Editing a nanobody against a DUF86 protein

The starting design is a nanobody that lies across a mostly helical face of a DUF86 domain-containing protein from Sporomusaceae.

Target: MVKRDVLERKLYQIEKSLRKIQVYTSMNYDEFISHPVARDVVEYNLFIIINCMIDIVNHIVADEELGEIDVLSDGFRILSDHGYWTKLQAAIYIKMVAFRNMIAHQYIDVDANVVYMILQEKLKDVETFKQQVIDKI

Starting design: QVQLQESGGGLVQAGGSLRLSCAASGYTDSIDLMGWYRQAPGKEREFVAAISRGGRTYYADSVKGRFTISRDNAKNTVYLQMNSLKPEDTAVYYCAADFGGSWGFDYWGQGTQVTVSS

Here is the predicted structure of the unmutated complex.
Amino acid sequence: MVKRDVLERKLYQIEKSLRKIQVYTSMNYDEFISHPVARDVVEYNLFIIINCMIDIVNHIVADEELGEIDVLSDGFRILSDHGYWTKLQAAIYIKMVAFRNMIAHQYIDVDANVVYMILQEKLKDVETFKQQVIDKI
Amino acid sequence: QVQLQESGGGLVQAGGSLRLSCAASGYTDSIDLMGWYRQAPGKEREFVAAISRGGRTYYADSVKGRFTISRDNAKNTVYLQMNSLKPEDTAVYYCAADFGGSWGFDYWGQGTQVTVSS
């Protein structure tokens, strides 16, 4: 109950980062690939979004004493075990953490074509996460 | 648990055409994006084309207007029609897919050789 404000601030940060990258969804492929900063802005905000998701999950697991977290993605599995989302949905969130880890490794360039396709095809996964958290608080 | 099998590669003269196919098997209901990358000798692997389950297509600049990607969702098969082939298109072509709604391509075929002679 007291932790609700922390979760709402993280959800708000997710929404802010989504709004920042949504201006780039109207770019066609050629515009995006040749754009001087769009890839960097989108990658950075996807990194922020996924870190906020991890933070939300870790807060819930710790506050409700649901288990131990050893790696960044553990909390998504733990919350699936406690009815927050299905195992299939948890697998998607865990793969988003894998993408976040790719961004964090500077010597492994994330393919700009993949960034554009995520922007066009995968943002629904963020909206689903937000709604599943909202429904439980 | 997804396997990707490419076919249709070969030798063709410049200006000719080839059609590549990639069939996915296994847990294919969770595949959203399928596509093609290529790697020429001494070069990095590069994006060629991709298509979503909903039919949205993506093309690299170097192949626009010459290559067409299409998809049969019932067969979980993606096709790459390559027209007006150039020697610069010579490469190993790899099929790629996302699995389980992955953010990025996490499954890859073994590749098929395309050779375009002068």

Numbering is sequential along each chain and follows no antibody scheme. In CDR3, the binder's W103 sits among the target's L46, I50, M96, F99, I118, K122 and V126 and hydrogen-bonds to D125. The binder's L33, F47, A50, Y58 and F105 gather around the target's M117, while its D32 and D98 pair with K122, and D106 with K95. All structures and binding effects here are computed, and none is measured.

The first candidate, G100P with F105L, is predicted to bind far more weakly. The binder's F105 rests on the target's V114 and M117, whereas leucine only grazes V114. Proline adds no real contact and may constrain the loop, so either edit could be responsible.

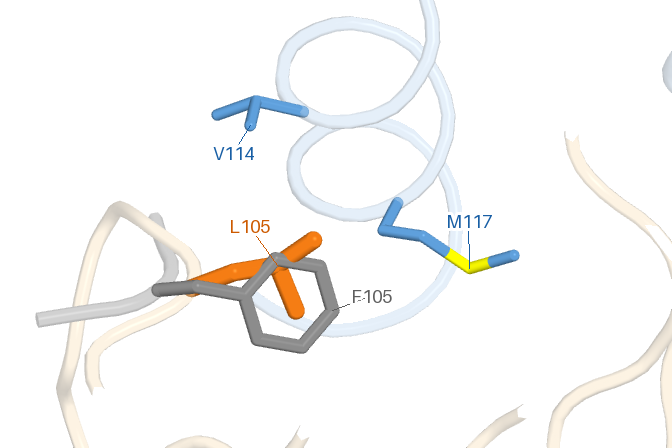
F105L beside target V114 and M117, with the old side chain gray, the new one orange and target residues blue. Dashes in these pictures mark polar contacts in a single prediction; the description keeps to bonds found in a majority of the models.

S52N, D98M and F105Y together are predicted to strengthen binding, and this becomes the working design. Asparagine hydrogen-bonds to the target's E121, which serine hardly reached. Methionine trades a salt bridge with the target's K122 for packing against it, and tyrosine keeps V114 but leaves M117. The credit cannot be divided.

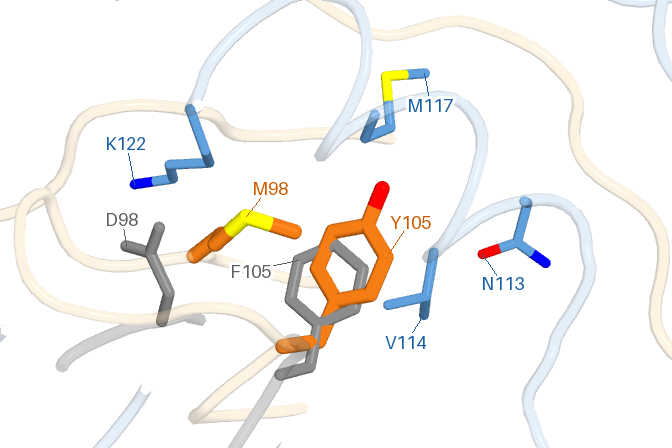
F105Y and D98M with target N113, V114, M117 and K122.

G100W with W103R is far inferior by the score. Arginine leaves the hydrophobic pocket and packs on the target's M102. The new tryptophan takes over part of that pocket and the bond to D125, but misses L46, I50 and V126, and the loop loses its backbone hydrogen bonds to the target's K122. Moving the ring apparently does not reproduce its fit.

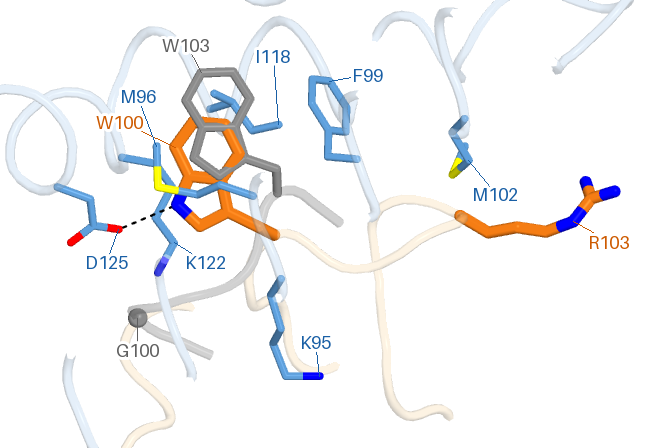
W103R and G100W with target M96, F99, M102, K122 and D125, the old binder laid onto the new pose.

L33I with F99L is expected to help, and both are carried forward. Isoleucine keeps the target's M117 and adds packing on E121. Binder position 99 bonds to the target's K122 through its backbone before and after, so the contacts say little about leucine's part.

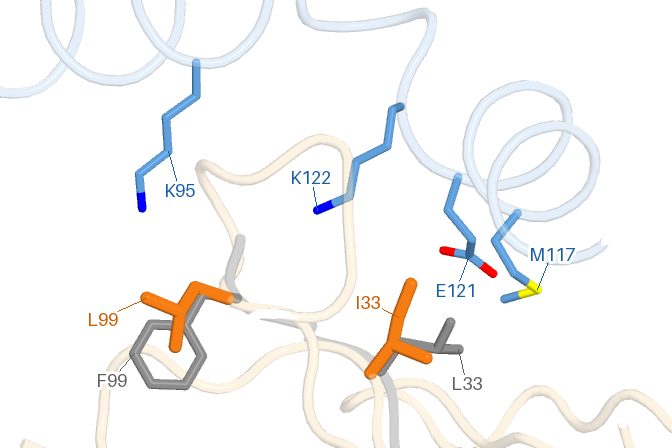
L33I and F99L with target K95, M117, E121 and K122.

R56L with W103V is much less likely to bind, by the model. Valine still touches the target's M96, F99 and I118, but is too short for the rest of the pocket and cannot bond to D125. Leucine also gives up arginine's hydrogen bond to the target's Q120.

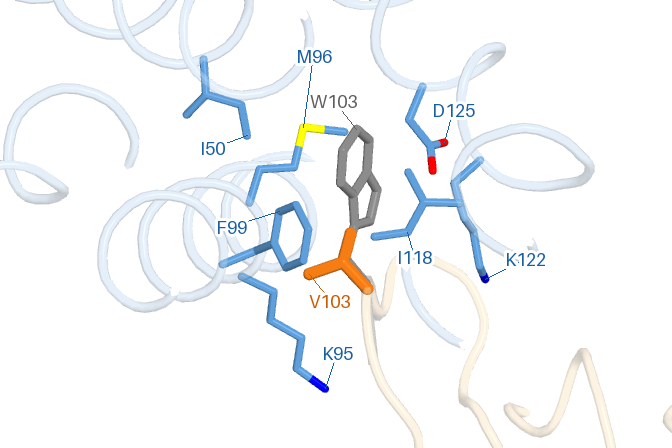
W103V with target I50, M96, F99, I118 and D125.

N52R, Y58L and G101K are predicted to weaken binding greatly. Arginine forms a salt bridge with the target's E121, and lysine reaches I92. However, leucine packs only on the target's Y29, abandoning tyrosine's spread over Y116, M117, Q120 and E121, and the binder's D32 loses its salt bridge. Those losses plausibly outweigh the gains.

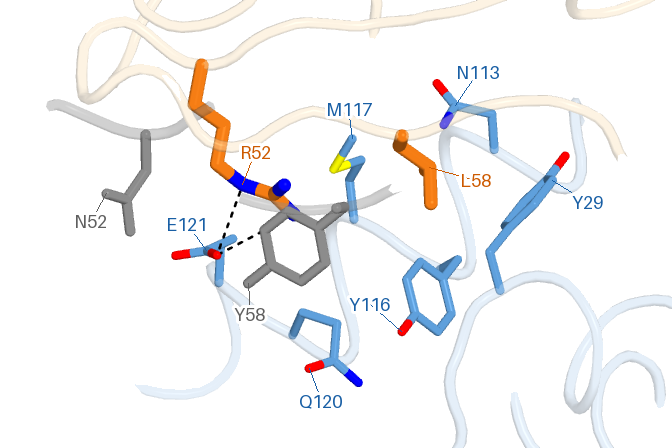
Y58L and N52R with target Y29, Y116, M117, Q120 and E121.

The candidate with N52D, R56E and G101R is far inferior by the score. The hydrogen bonds to the target's E121 and Q120 from positions 52 and 56 disappear, perhaps because two new carboxylates sit poorly near an acidic residue. Arginine gains packing on the target's L88 and I92, evidently without compensating.

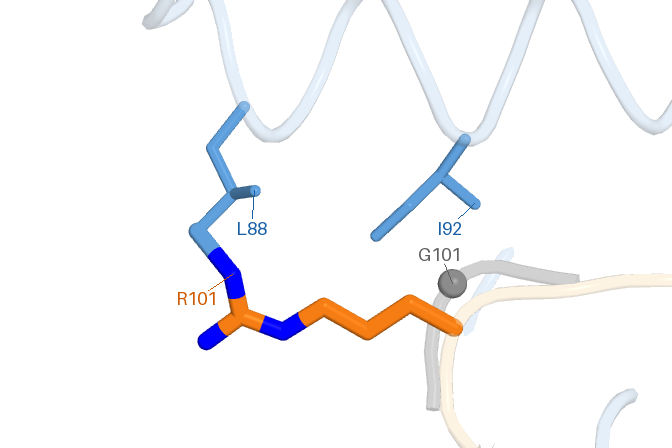
G101R with target L88 and I92.

G101D with S102T is expected to hurt. Aspartate packs on the target's I92, an unsympathetic neighbor for a charge. Threonine preserves the backbone bond to the target's K122 but loses serine's hydrogen bond to K95.

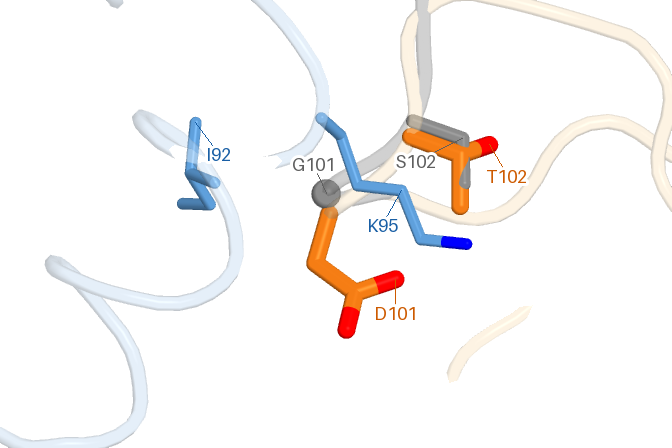
G101D and S102T with target I92 and K95.

R56V with Y58M is predicted to bind more tightly and becomes the working design. Valine makes no lasting contact, so arginine's bond to the target's Q120 looks dispensable. Methionine gives up tyrosine's hold on Q120 and E121, keeps Y116 and M117, and adds Y29 and N113. Its flexible chain may suit this patch, although the edits are not tested separately.

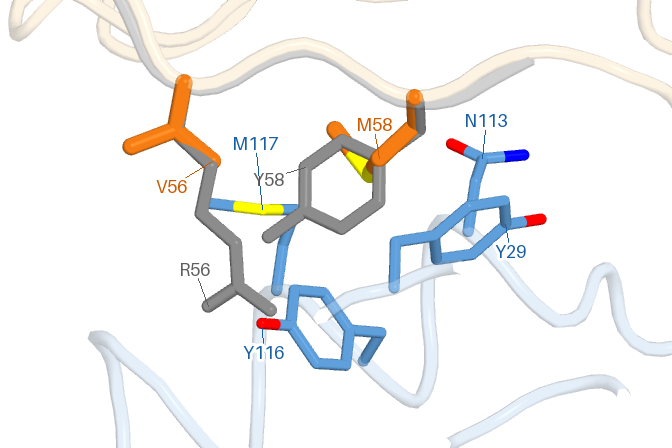
Y58M and R56V with target Y29, N113, Y116 and M117, the old binder laid onto the new pose.

M58H with G101L is predicted to bind much more weakly. Histidine turns back toward the target's Q120 and E121, hydrogen-bonding to the latter but releasing Y29, N113 and Y116. Leucine packs on the target's L88 and I92, where glycine made only glancing contact, yet the extra packing brings no net benefit.

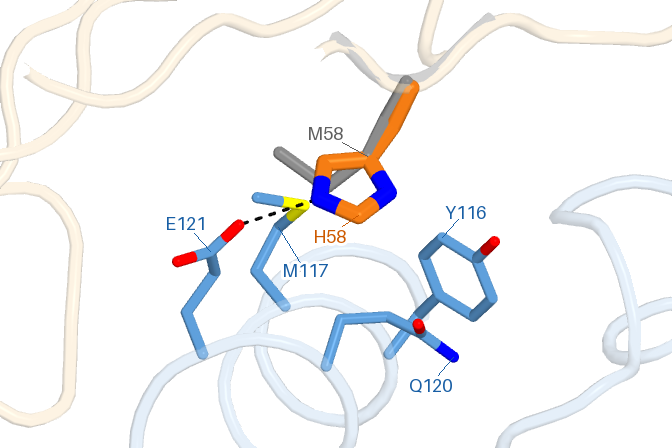
M58H with target Y116, M117, Q120 and E121, the old binder laid onto the new pose.

W103L with D106W is far less likely to bind, by the model. The edits remove the pocket-filling ring and the aspartate that pairs with the target's K95. No reliable pose emerges, so the new contacts cannot be read.

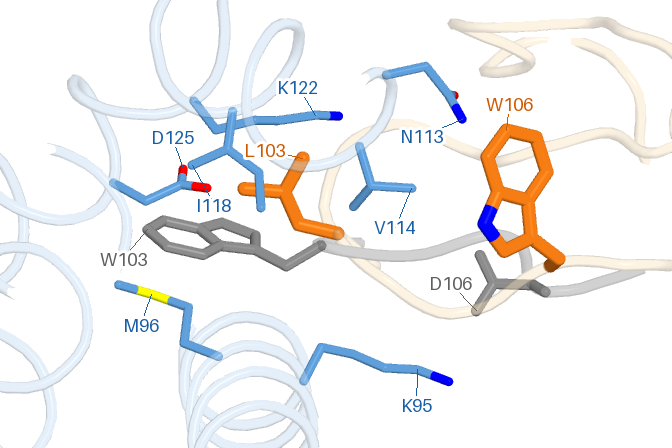
W103L and D106W with target K95, M96, I118, K122 and D125, the variant laid onto the earlier design's pose.

M58Y with W103F is expected to hurt badly. Tyrosine regains its bond to the target's E121 at the expense of Y29, N113 and Y116. Phenylalanine retains the target's M96, F99, I118 and K122 but loses L46, I50, V126 and the bond to D125. An aromatic ring alone is probably insufficient, though the reversal at 58 may share the blame.

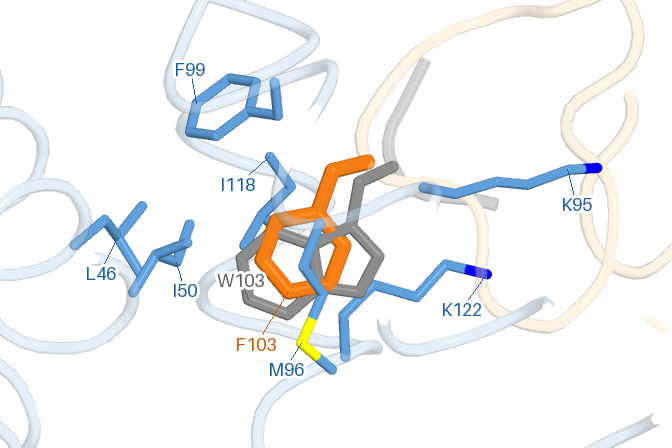
W103F with target L46, I50, M96, F99, I118 and K122.

I33V, N52H and M58V are predicted to weaken binding sharply. Positions 33 and 52 still touch the target's M117, but histidine lacks asparagine's bond to E121. V58 reaches only the target's Y29, suggesting it is too short to span methionine's patch.

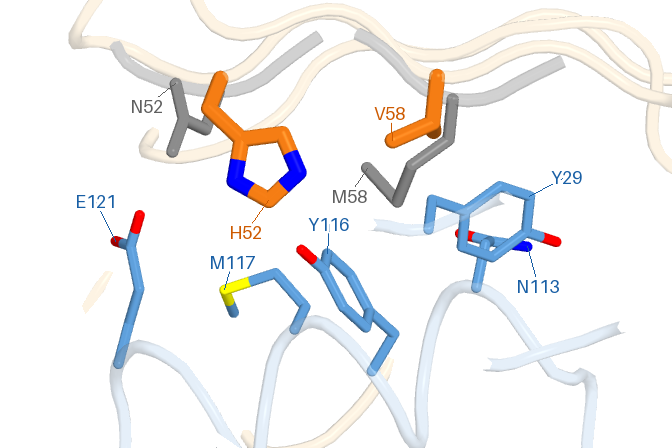
M58V and N52H with target Y29, N113, Y116, M117 and E121.

N52S with G100R leaves predicted binding about the same, and the working design stays. Serine loses the hydrogen bond to the target's E121 and merely brushes M117, while arginine keeps glycine's backbone bond to K122. Unless the effects cancel, asparagine's bond matters little here.

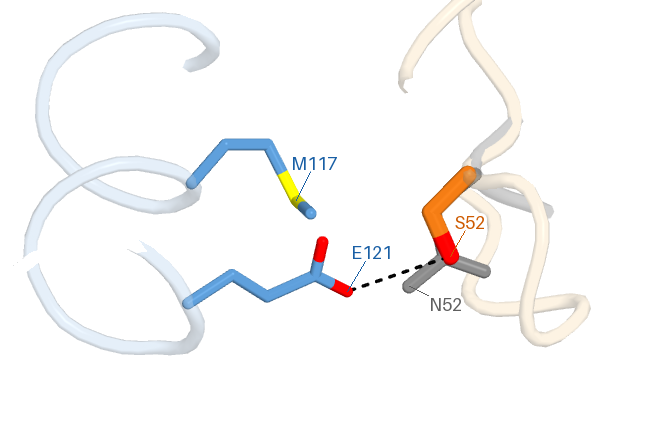
N52S with target M117 and E121.

M58L, G100Y and Y105F make a candidate that is far inferior by the score. Leucine keeps most of methionine's partners but loses the target's N113, as does phenylalanine, which lacks the hydroxyl that had come to bond with it. Y100 loses the backbone bond to the target's K122. Any of these losses could matter.

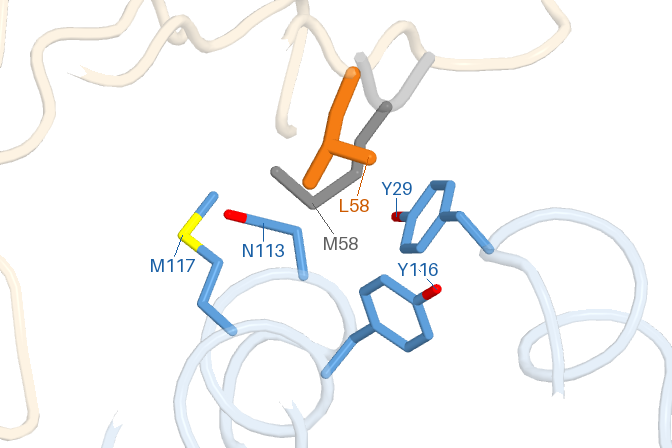
M58L with target Y29, N113, Y116 and M117.

I33Y with G100D is about level by the score and is not kept. Tyrosine retains the target's M117 and adds a hydrogen bond to E121, while aspartate preserves the backbone bond to K122. The contacts do not explain why the added bond yields no gain.

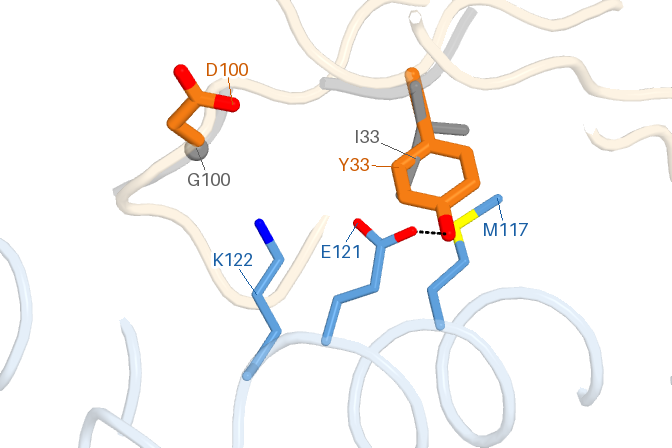
I33Y and G100D with target M117, E121 and K122.

The best design carries L33I, S52N, R56V, Y58M, D98M, F99L and F105Y. It is predicted to bind far more tightly than the start, with a confidently modelled interface.

Final design: QVQLQESGGGLVQAGGSLRLSCAASGYTDSIDIMGWYRQAPGKEREFVAAINRGGVTMYADSVKGRFTISRDNAKNTVYLQMNSLKPEDTAVYYCAAMLGGSWGYDYWGQGTQVTVSS

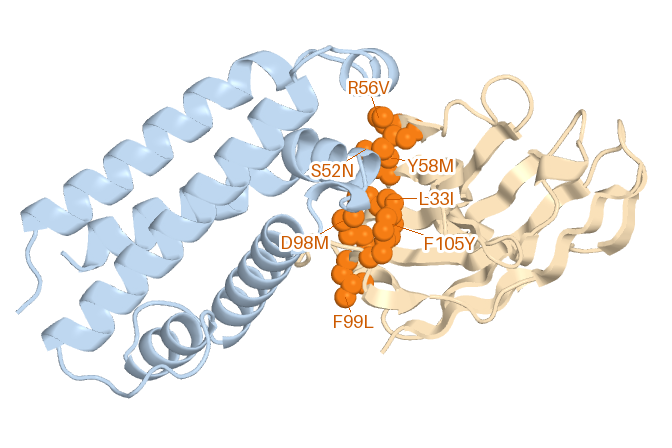
The final complex, with the target pale blue, the binder pale orange and side chains that differ from the start as orange spheres.

The predictions favor tryptophan at binder position 103, filling the target's hydrophobic pocket and bonding to D125; every candidate replacing it fares far worse, though always alongside another edit. They favor methionine at 58, spanning the target's Y29, N113, Y116 and M117, with isoleucine at 33 on M117 and tyrosine at 105 against N113 and V114. The binder's D32 and D106 supply acidic partners for the target's K122 and K95, while extra bonds to E121 bring no dependable reward.

The CDR3 backbone should stay bonded to the target's K122. At binder position 100, glycine, arginine and aspartate are compatible with that, whereas proline, tryptophan and tyrosine appear only in much poorer candidates. The predictions also argue against replacing the binder's G101, putting a short side chain at 58, or adding acids at 52 and 56 together.